User: The target is a PhoU domain-containing protein from Chromatiaceae.

Target sequence: MICNKILDARVISSKKLSAAISEEMEGNVKISIQLLKEGLDSLSEYYSSDNVIDDSGMHLVLAHQAEISGDLISTLKIYKRVLETRVAIITEKYSDMHCSDK

Starting nanobody sequence: QVQLQESGGGLVQPGGSLRLSCAASGSISSINYMGWYRQDPGKGRELVALIDNRGKTYYAGSVKGRFTISRDNAKNTVYLEMSSLKPEDTAVYYCNALRYTRGYDFESFWGQGTQVTVSS

The predicted pose of the binder on its target:
Amino acid sequence: MICNKILDARVISSKKLSAAISEEMEGNVKISIQLLKEGLDSLSEYYSSDNVIDDSGMHLVLAHQAEISGDLISTLKIYKRVLETRVAIITEKYSDMHCSDK
Amino acid sequence: QVQLQESGGGLVQPGGSLRLSCAASGSISSINYMGWYRQDPGKGRELVALIDNRGKTYYAGSVKGRFTISRDNAKNTVYLEMSSLKPEDTAVYYCNALRYTRGYDFESFWGQGTQVTVSS
Repeated sequence: MICNKILDARVISSKKLSAAISEEMEGNVKISIQLLKEGLDSLSEYYSSDNVIDDSGMHLVLAHQAEISGDLISTLKIYKRVLETRVAIITEKYSDMHCSDK
Repeated sequence: QVQLQESGGGLVQPGGSLRLSCAASGSISSINYMGWYRQDPGKGRELVALIDNRGKTYYAGSVKGRFTISRDNAKNTVYLEMSSLKPEDTAVYYCNALRYTRGYDFESFWGQGTQVTVSS
């Protein structure tokens, strides 16, 4: 059911974001980046439409470039900003959503 | 498969102008971003400018106000208008196309590059 997929994506992405922030504070840059990527991947169906380009997509290009260039600090900062933005959008949009198990 | 062909590079004096072109062909229907990167000798590729399907643009700070990216959808071609060129703009310029795949990642396609040299 699509309603449950959205709620699961919201929960998973929020948990990955929180874990990534914790790893960043511990200085574990590569682990933090991986957690951010996992959070972004959990939102793929919501933000990956054939006919829709989300407003944060440009920043994903910048993060991709930073990672290829080996600038892991910039990579982390950009992915974190994108995931924070996307988690905030999905949380606000679906703040009152209720799913029934029928 | 996507093929990108750049043209328009060359030698120009400081303060001069050039227009780069990048013609795209092949499986281009799902390309989300096109752009220009440049590579200094001995360094990695630096993003210069991007354009998306809606015409929204991004520019690196070093070129903002001097370079303009645009696209001609009828020709599947992206342009980089470069003005007020400086010796620091000397580089190989690469056209790039990005297909959004999933989450955080892109499938990337590259041209072979065109040399821009800014020198007296």

Reply: Every structure and binding effect here is a computer prediction, not a measurement.

User: Does L50S, in the binder's CDR2, impair binding to the target?

Reply: No, it improves predicted binding, and this design becomes the incumbent. Leucine rests against target M58 and V61, which the small serine only grazes. Elsewhere, binder Y37, L47 and L98 gain contacts with target I68, Q65 and H64, respectively, while binder G103 loses its backbone hydrogen bond to target S44. The benefit may come from this resettling more than from serine itself.

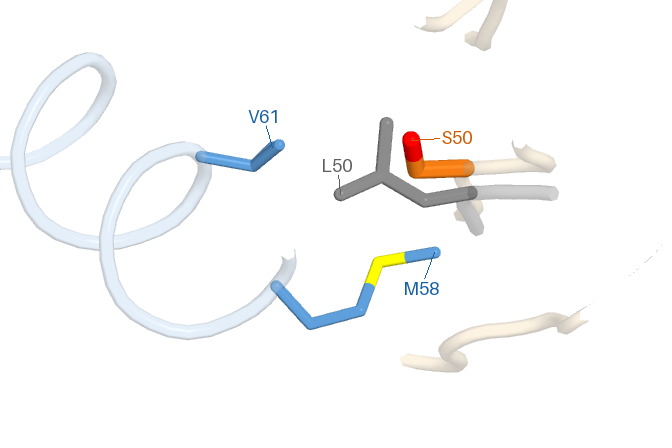
L50S beside target M58 and V61, with the old side chain gray, the new one orange and target residues blue. In every panel, a dashed line is a polar contact in that particular model; the description keeps to bonds found in a majority of the models.

User: Good or bad for binding: N32D/Y33F/M34V, in CDR1?

Reply: Very bad, as predicted. In the incumbent, Y33 covers target G57, M58 and V61 and hydrogen-bonds to the G57 backbone. Binder N32 brushes target S49, and M34 has no stable contact. The variant cannot be placed reliably on the target, so no single edit can be blamed.

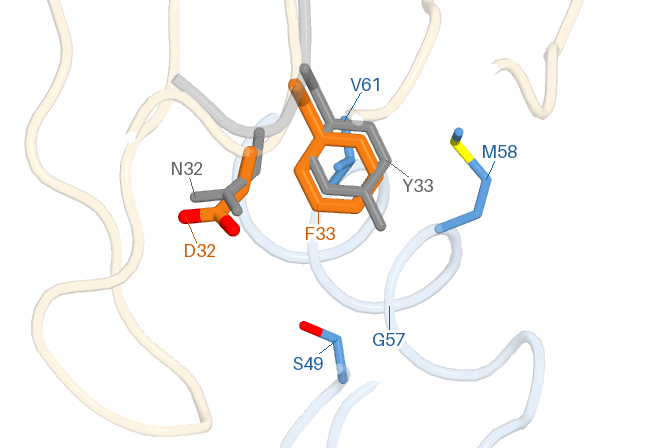
Y33F and N32D with target S49, G57, M58 and V61.

User: Does K56R, in CDR2, confer improved recognition of the target?

Reply: No; predicted recognition is about the same, and K56 stays. Lysine forms a salt bridge with target D55, whereas arginine only skims target M58. That bridge therefore seems dispensable, at least while the positive charge remains.

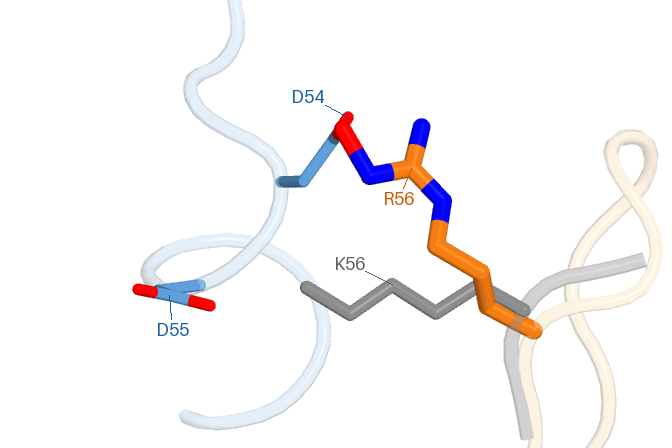
K56R with target D54 and D55.

User: Does Y33F/Y100Q/F106I impair binding?

Reply: Yes, modelled binding is impaired. Without its hydroxyl, binder residue 33 loses the bond to target G57 and shifts onto L60 and V61. In CDR3, Q100 keeps target L60 but loses S49, and I106 keeps L60 but loses V61 and H64. Binder R102 also gives up its salt bridge to target D41. Reduced aromatic coverage is a plausible cause, but this trial cannot separate the edits.

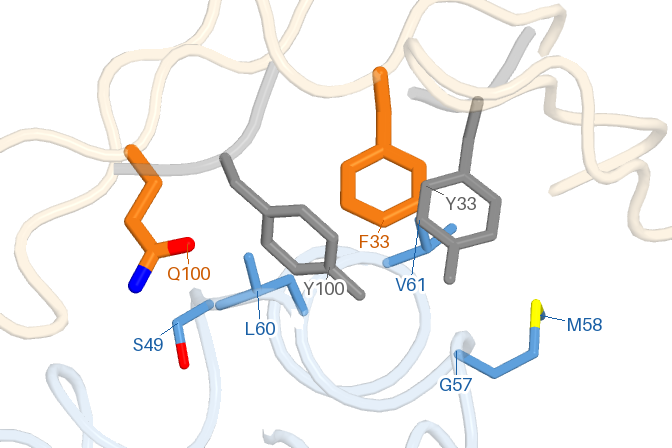
Y33F and Y100Q with target S49, G57, M58, L60 and V61.

User: Good or bad for binding: F106I alone?

Reply: Bad, by a large computed margin. Phenylalanine spans L60, V61 and H64 on a target helix, and with isoleucine no dependable complex emerges. A branched side chain probably cannot replace the broad ring. The contacts do not explain why the previous trial, which includes this edit, suffers less.

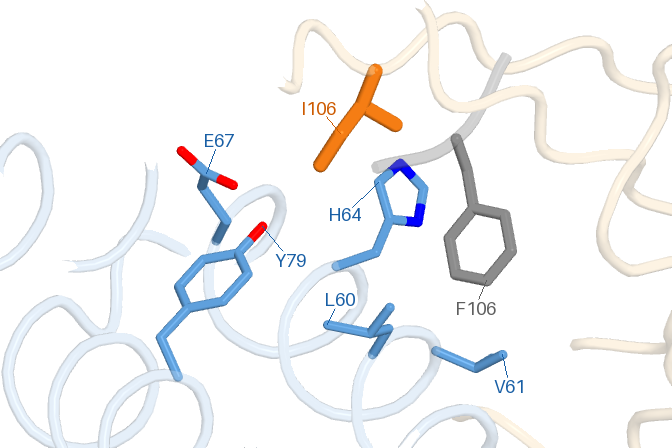
F106I with target L60, V61, H64, E67 and Y79.

User: Does N32L/Y33L/F106L confer improved recognition?

Reply: No, predicted recognition worsens sharply. The binder loses the rings at 33 and 106, which together cover target G57, M58, L60, V61 and H64, and the variant has no trustworthy placement. Hydrophobicity alone may be insufficient there, though N32L could also contribute.

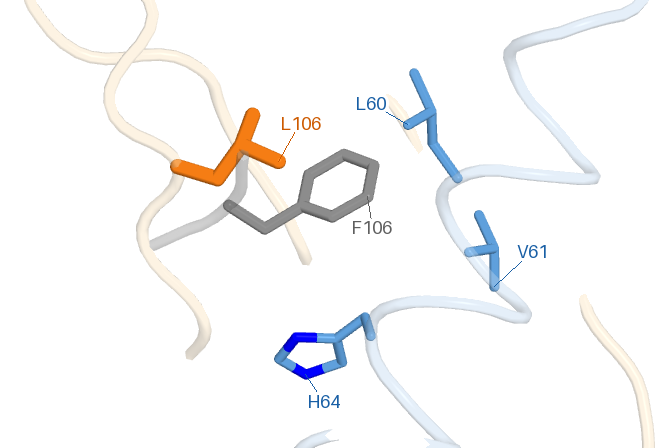
F106L, overlaid on the earlier design's pose, with target L60, V61 and H64.

User: Does S50D/K56E/R102S impair binding?

Reply: Yes, binding is expected to be severely impaired. The edits remove the positive charges that pair binder K56 with target D55 and binder R102 with target D41, and put an acid near the target's nonpolar M58 and V61. Repulsion or charge burial could be responsible, but the new contacts cannot be established.

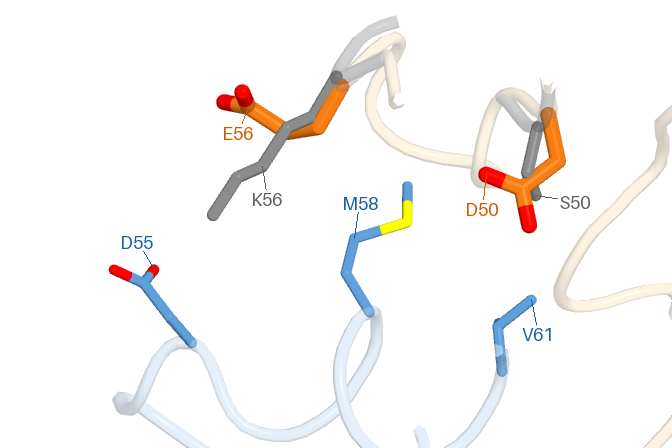
K56E and S50D, overlaid on the earlier design's pose, with target D55, M58 and V61.

User: Good or bad for binding: Y33D?

Reply: Very bad, according to the prediction. The ring lying across target G57, M58 and V61 gives way to a short, charged side chain, and no convincing bound arrangement remains. Aspartate is costly to strip of water and probably gains little from this nonpolar patch.

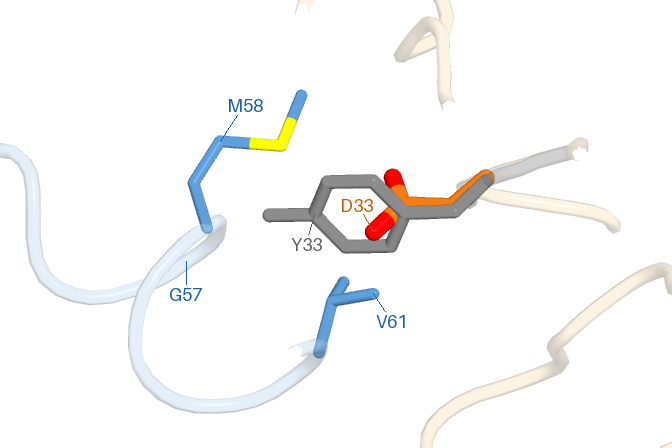
Y33D, overlaid on the earlier design's pose, with target G57, M58 and V61.

User: Does Y33F/S50L/R102G confer improved recognition?

Reply: Yes, predicted recognition improves, and all three edits pass into the new incumbent. Binder F33 covers target G57, M58 and V61 without tyrosine's hydrogen bond, and the restored L50 again presses on M58 and V61. Binder G102 gives up the salt bridge to target D41, but the neighbouring G103 backbone now hydrogen-bonds to D41, and the Y104 backbone to target H64. The contacts gained with L50S disappear.

Glycine may let CDR3 settle more closely, although no edit can be credited individually. Since leucine is removed in one improvement and restored in another, its value may depend on its surroundings.

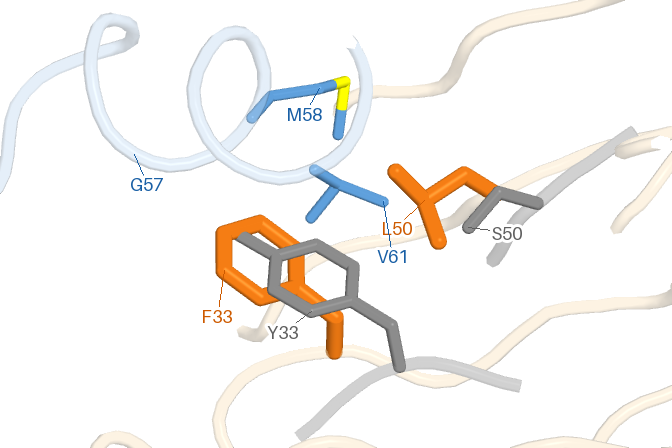
Y33F and S50L with target G57, M58 and V61.

User: Does R54G/D105R/F106I impair binding?

Reply: Yes, computed binding is greatly impaired. R54G removes a CDR2 salt bridge to target D55, and binder I106 no longer reaches target L60. Binder R105 gains a bridge to target D41, while G103 loses its bond to that residue. F106I is a likely contributor, given its effect alone on the previous incumbent.

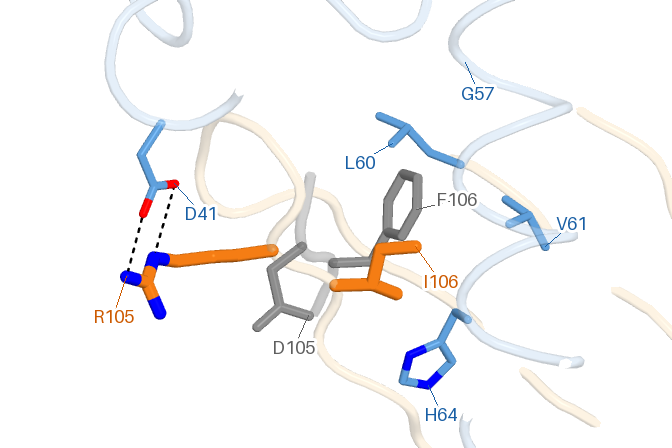
F106I and D105R with target D41, G57, L60, V61 and H64.

User: Good or bad for binding: G102H?

Reply: Bad, with a large predicted loss. Histidine, like glycine, hardly meets target D41 and S44. The changes lie next door: binder G103 loses its hydrogen bond to target D41, and binder Y104 leaves target Y79. This suggests that position 102 matters through the shape it allows the loop to take.

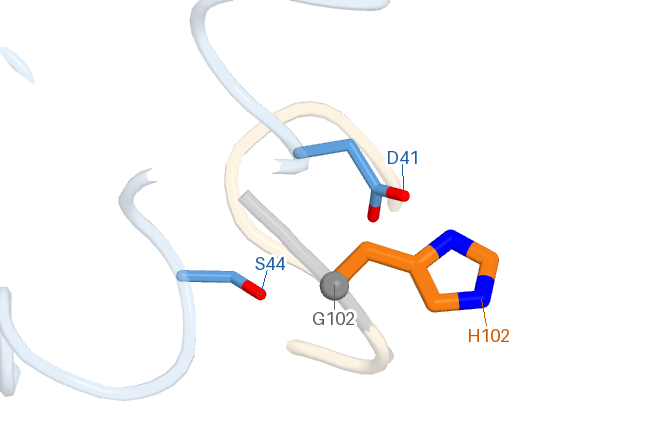
G102H with target D41 and S44.

User: Does Y104H, in CDR3, confer improved recognition?

Reply: No, modelled recognition worsens. Tyrosine nestles among target K37, L40, D41 and Y79. Histidine keeps K37, L40 and the backbone bond to target H64, and hydrogen-bonds to D41, but loses Y79. The polar contact apparently does not repay the smaller ring's lost packing.

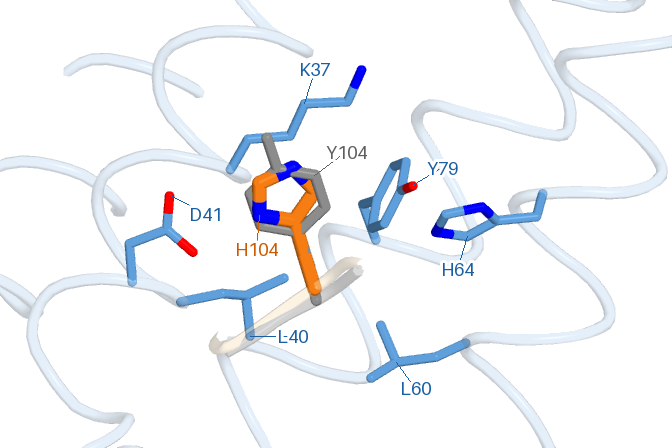
Y104H with target K37, L40, D41, L60, H64 and Y79.

User: Does F33L/L50I/G103N impair binding?

Reply: Yes, predicted binding falls steeply. In the incumbent, F33 and L50 share target M58 and V61, while the G103 backbone bonds to target D41 and R86. The variant's position on the target is unresolved. Losing the ring, branching at 50 or crowding the loop could each play a part.

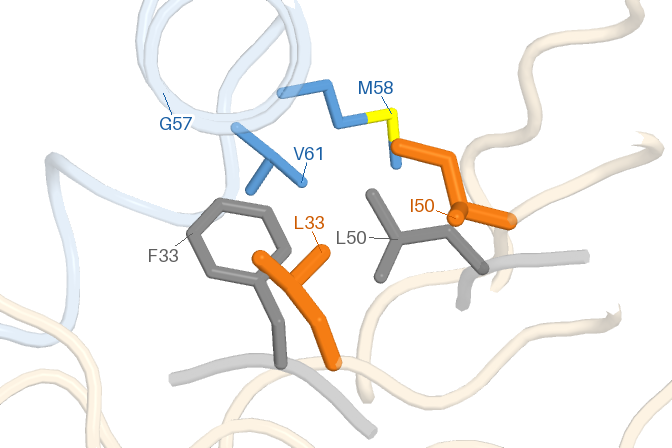
F33L and L50I with target G57, M58 and V61.

User: Good or bad for binding: Y104I?

Reply: Very bad, as modelled. Isoleucine still touches target K37, L40 and Y79 and adds L60, but loses D41, and binder G103 loses its bond to D41 as well. A flat ring may seat this loop in a way that a branched hydrophobic side chain cannot.

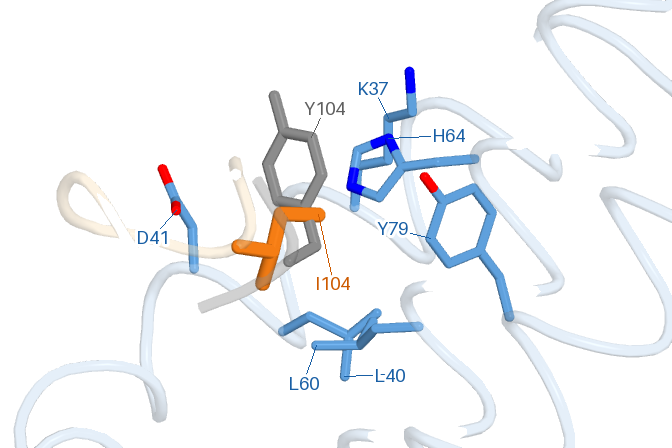
Y104I with target K37, L40, D41, L60, H64 and Y79.

User: Does F106L confer improved recognition?

Reply: No, recognition is predicted to be far worse. Leucine retains target V61 and H64 but lets go of L60. With isoleucine also faring poorly, this position seems to need phenylalanine's reach and flat face.

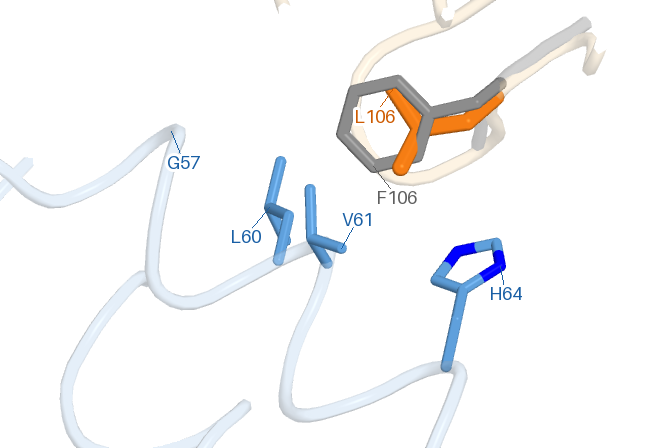
F106L with target G57, L60, V61 and H64.

User: Does K56F/G102Y/Y104E impair binding?

Reply: Yes, the computed impairment is large. Binder F56 lies along target V52 to D55, but the salt bridges from binder positions 54 and 56 to D55 are gone. Binder Y102 merely brushes target D41. Binder E104 touches target L40 and L60 and pairs with R86, while losing K37, D41, Y79 and the bond to H64. The bond from binder G103 to R86 also goes. The new contacts seem a poor exchange, though the edits' shares are unknown.

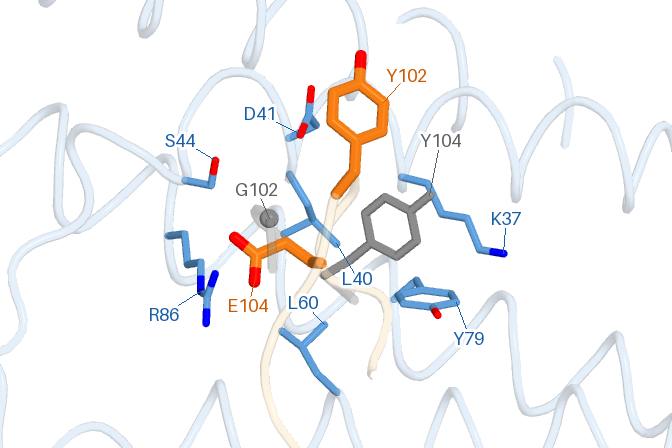
Y104E and G102Y with target K37, L40, D41, S44, L60, Y79 and R86.

User: Good or bad for binding: L50V?

Reply: Bad in the prediction, so L50 stays. Valine still contacts target M58 and V61, so the local contacts do not explain the drop. Binder Y104 loses its backbone bond to target H64, which may mean that the shorter side chain alters how the nanobody sits.

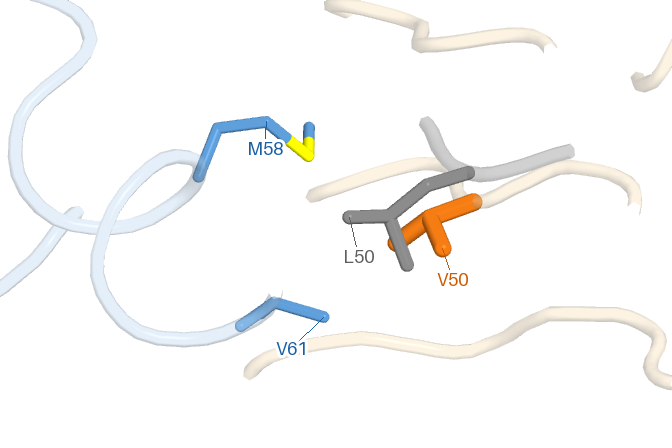
L50V with target M58 and V61.

User: Which design is best overall?

Reply: The incumbent from the Y33F/S50L/R102G trial. Because S50L undoes L50S, it differs from the start only by Y33F/R102G. Its predicted binding is far better than the starting design's, with moderate confidence in the modelled interface.

Final sequence: QVQLQESGGGLVQPGGSLRLSCAASGSISSINFMGWYRQDPGKGRELVALIDNRGKTYYAGSVKGRFTISRDNAKNTVYLEMSSLKPEDTAVYYCNALRYTGGYDFESFWGQGTQVTVSS

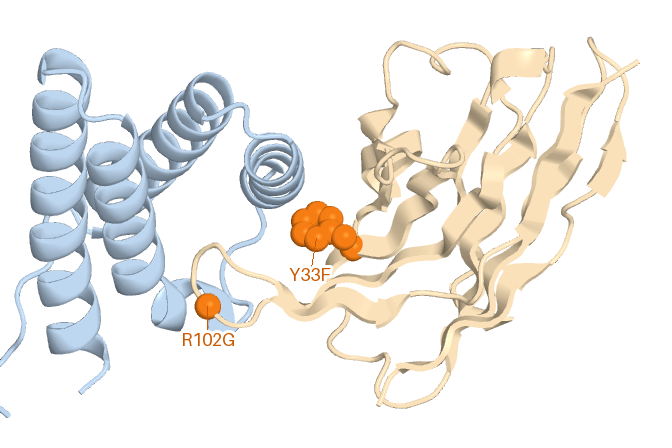
The final complex, with the target pale blue, the binder pale orange and the changes from the start, Y33F/R102G, as orange spheres.

User: What does this target want from a binder?

Reply: The predictions favor aromatic rings against the target helix running through G57, M58, L60, V61 and H64. Binder F106 has the clearest support, and position 33 accommodates phenylalanine or tyrosine. Leucine at binder position 50 beats valine in the final setting, though serine does better than leucine in the starting one.

In CDR3, they favor Y104 against target K37, L40, D41 and Y79, preceded by glycines at 102 and 103. That flexible stretch probably helps the binder's backbone hydrogen-bond to target D41, R86 and H64. In CDR2, positive charges at 54 and 56 complement target D55, with lysine and arginine about equal at 56.

The predictions argue against aliphatic replacements for the binder's rings at 104 and 106, histidine at 102 or 104, and an acid at 33. They also caution against trading ring packing or the loop's backbone bonds for a new salt bridge.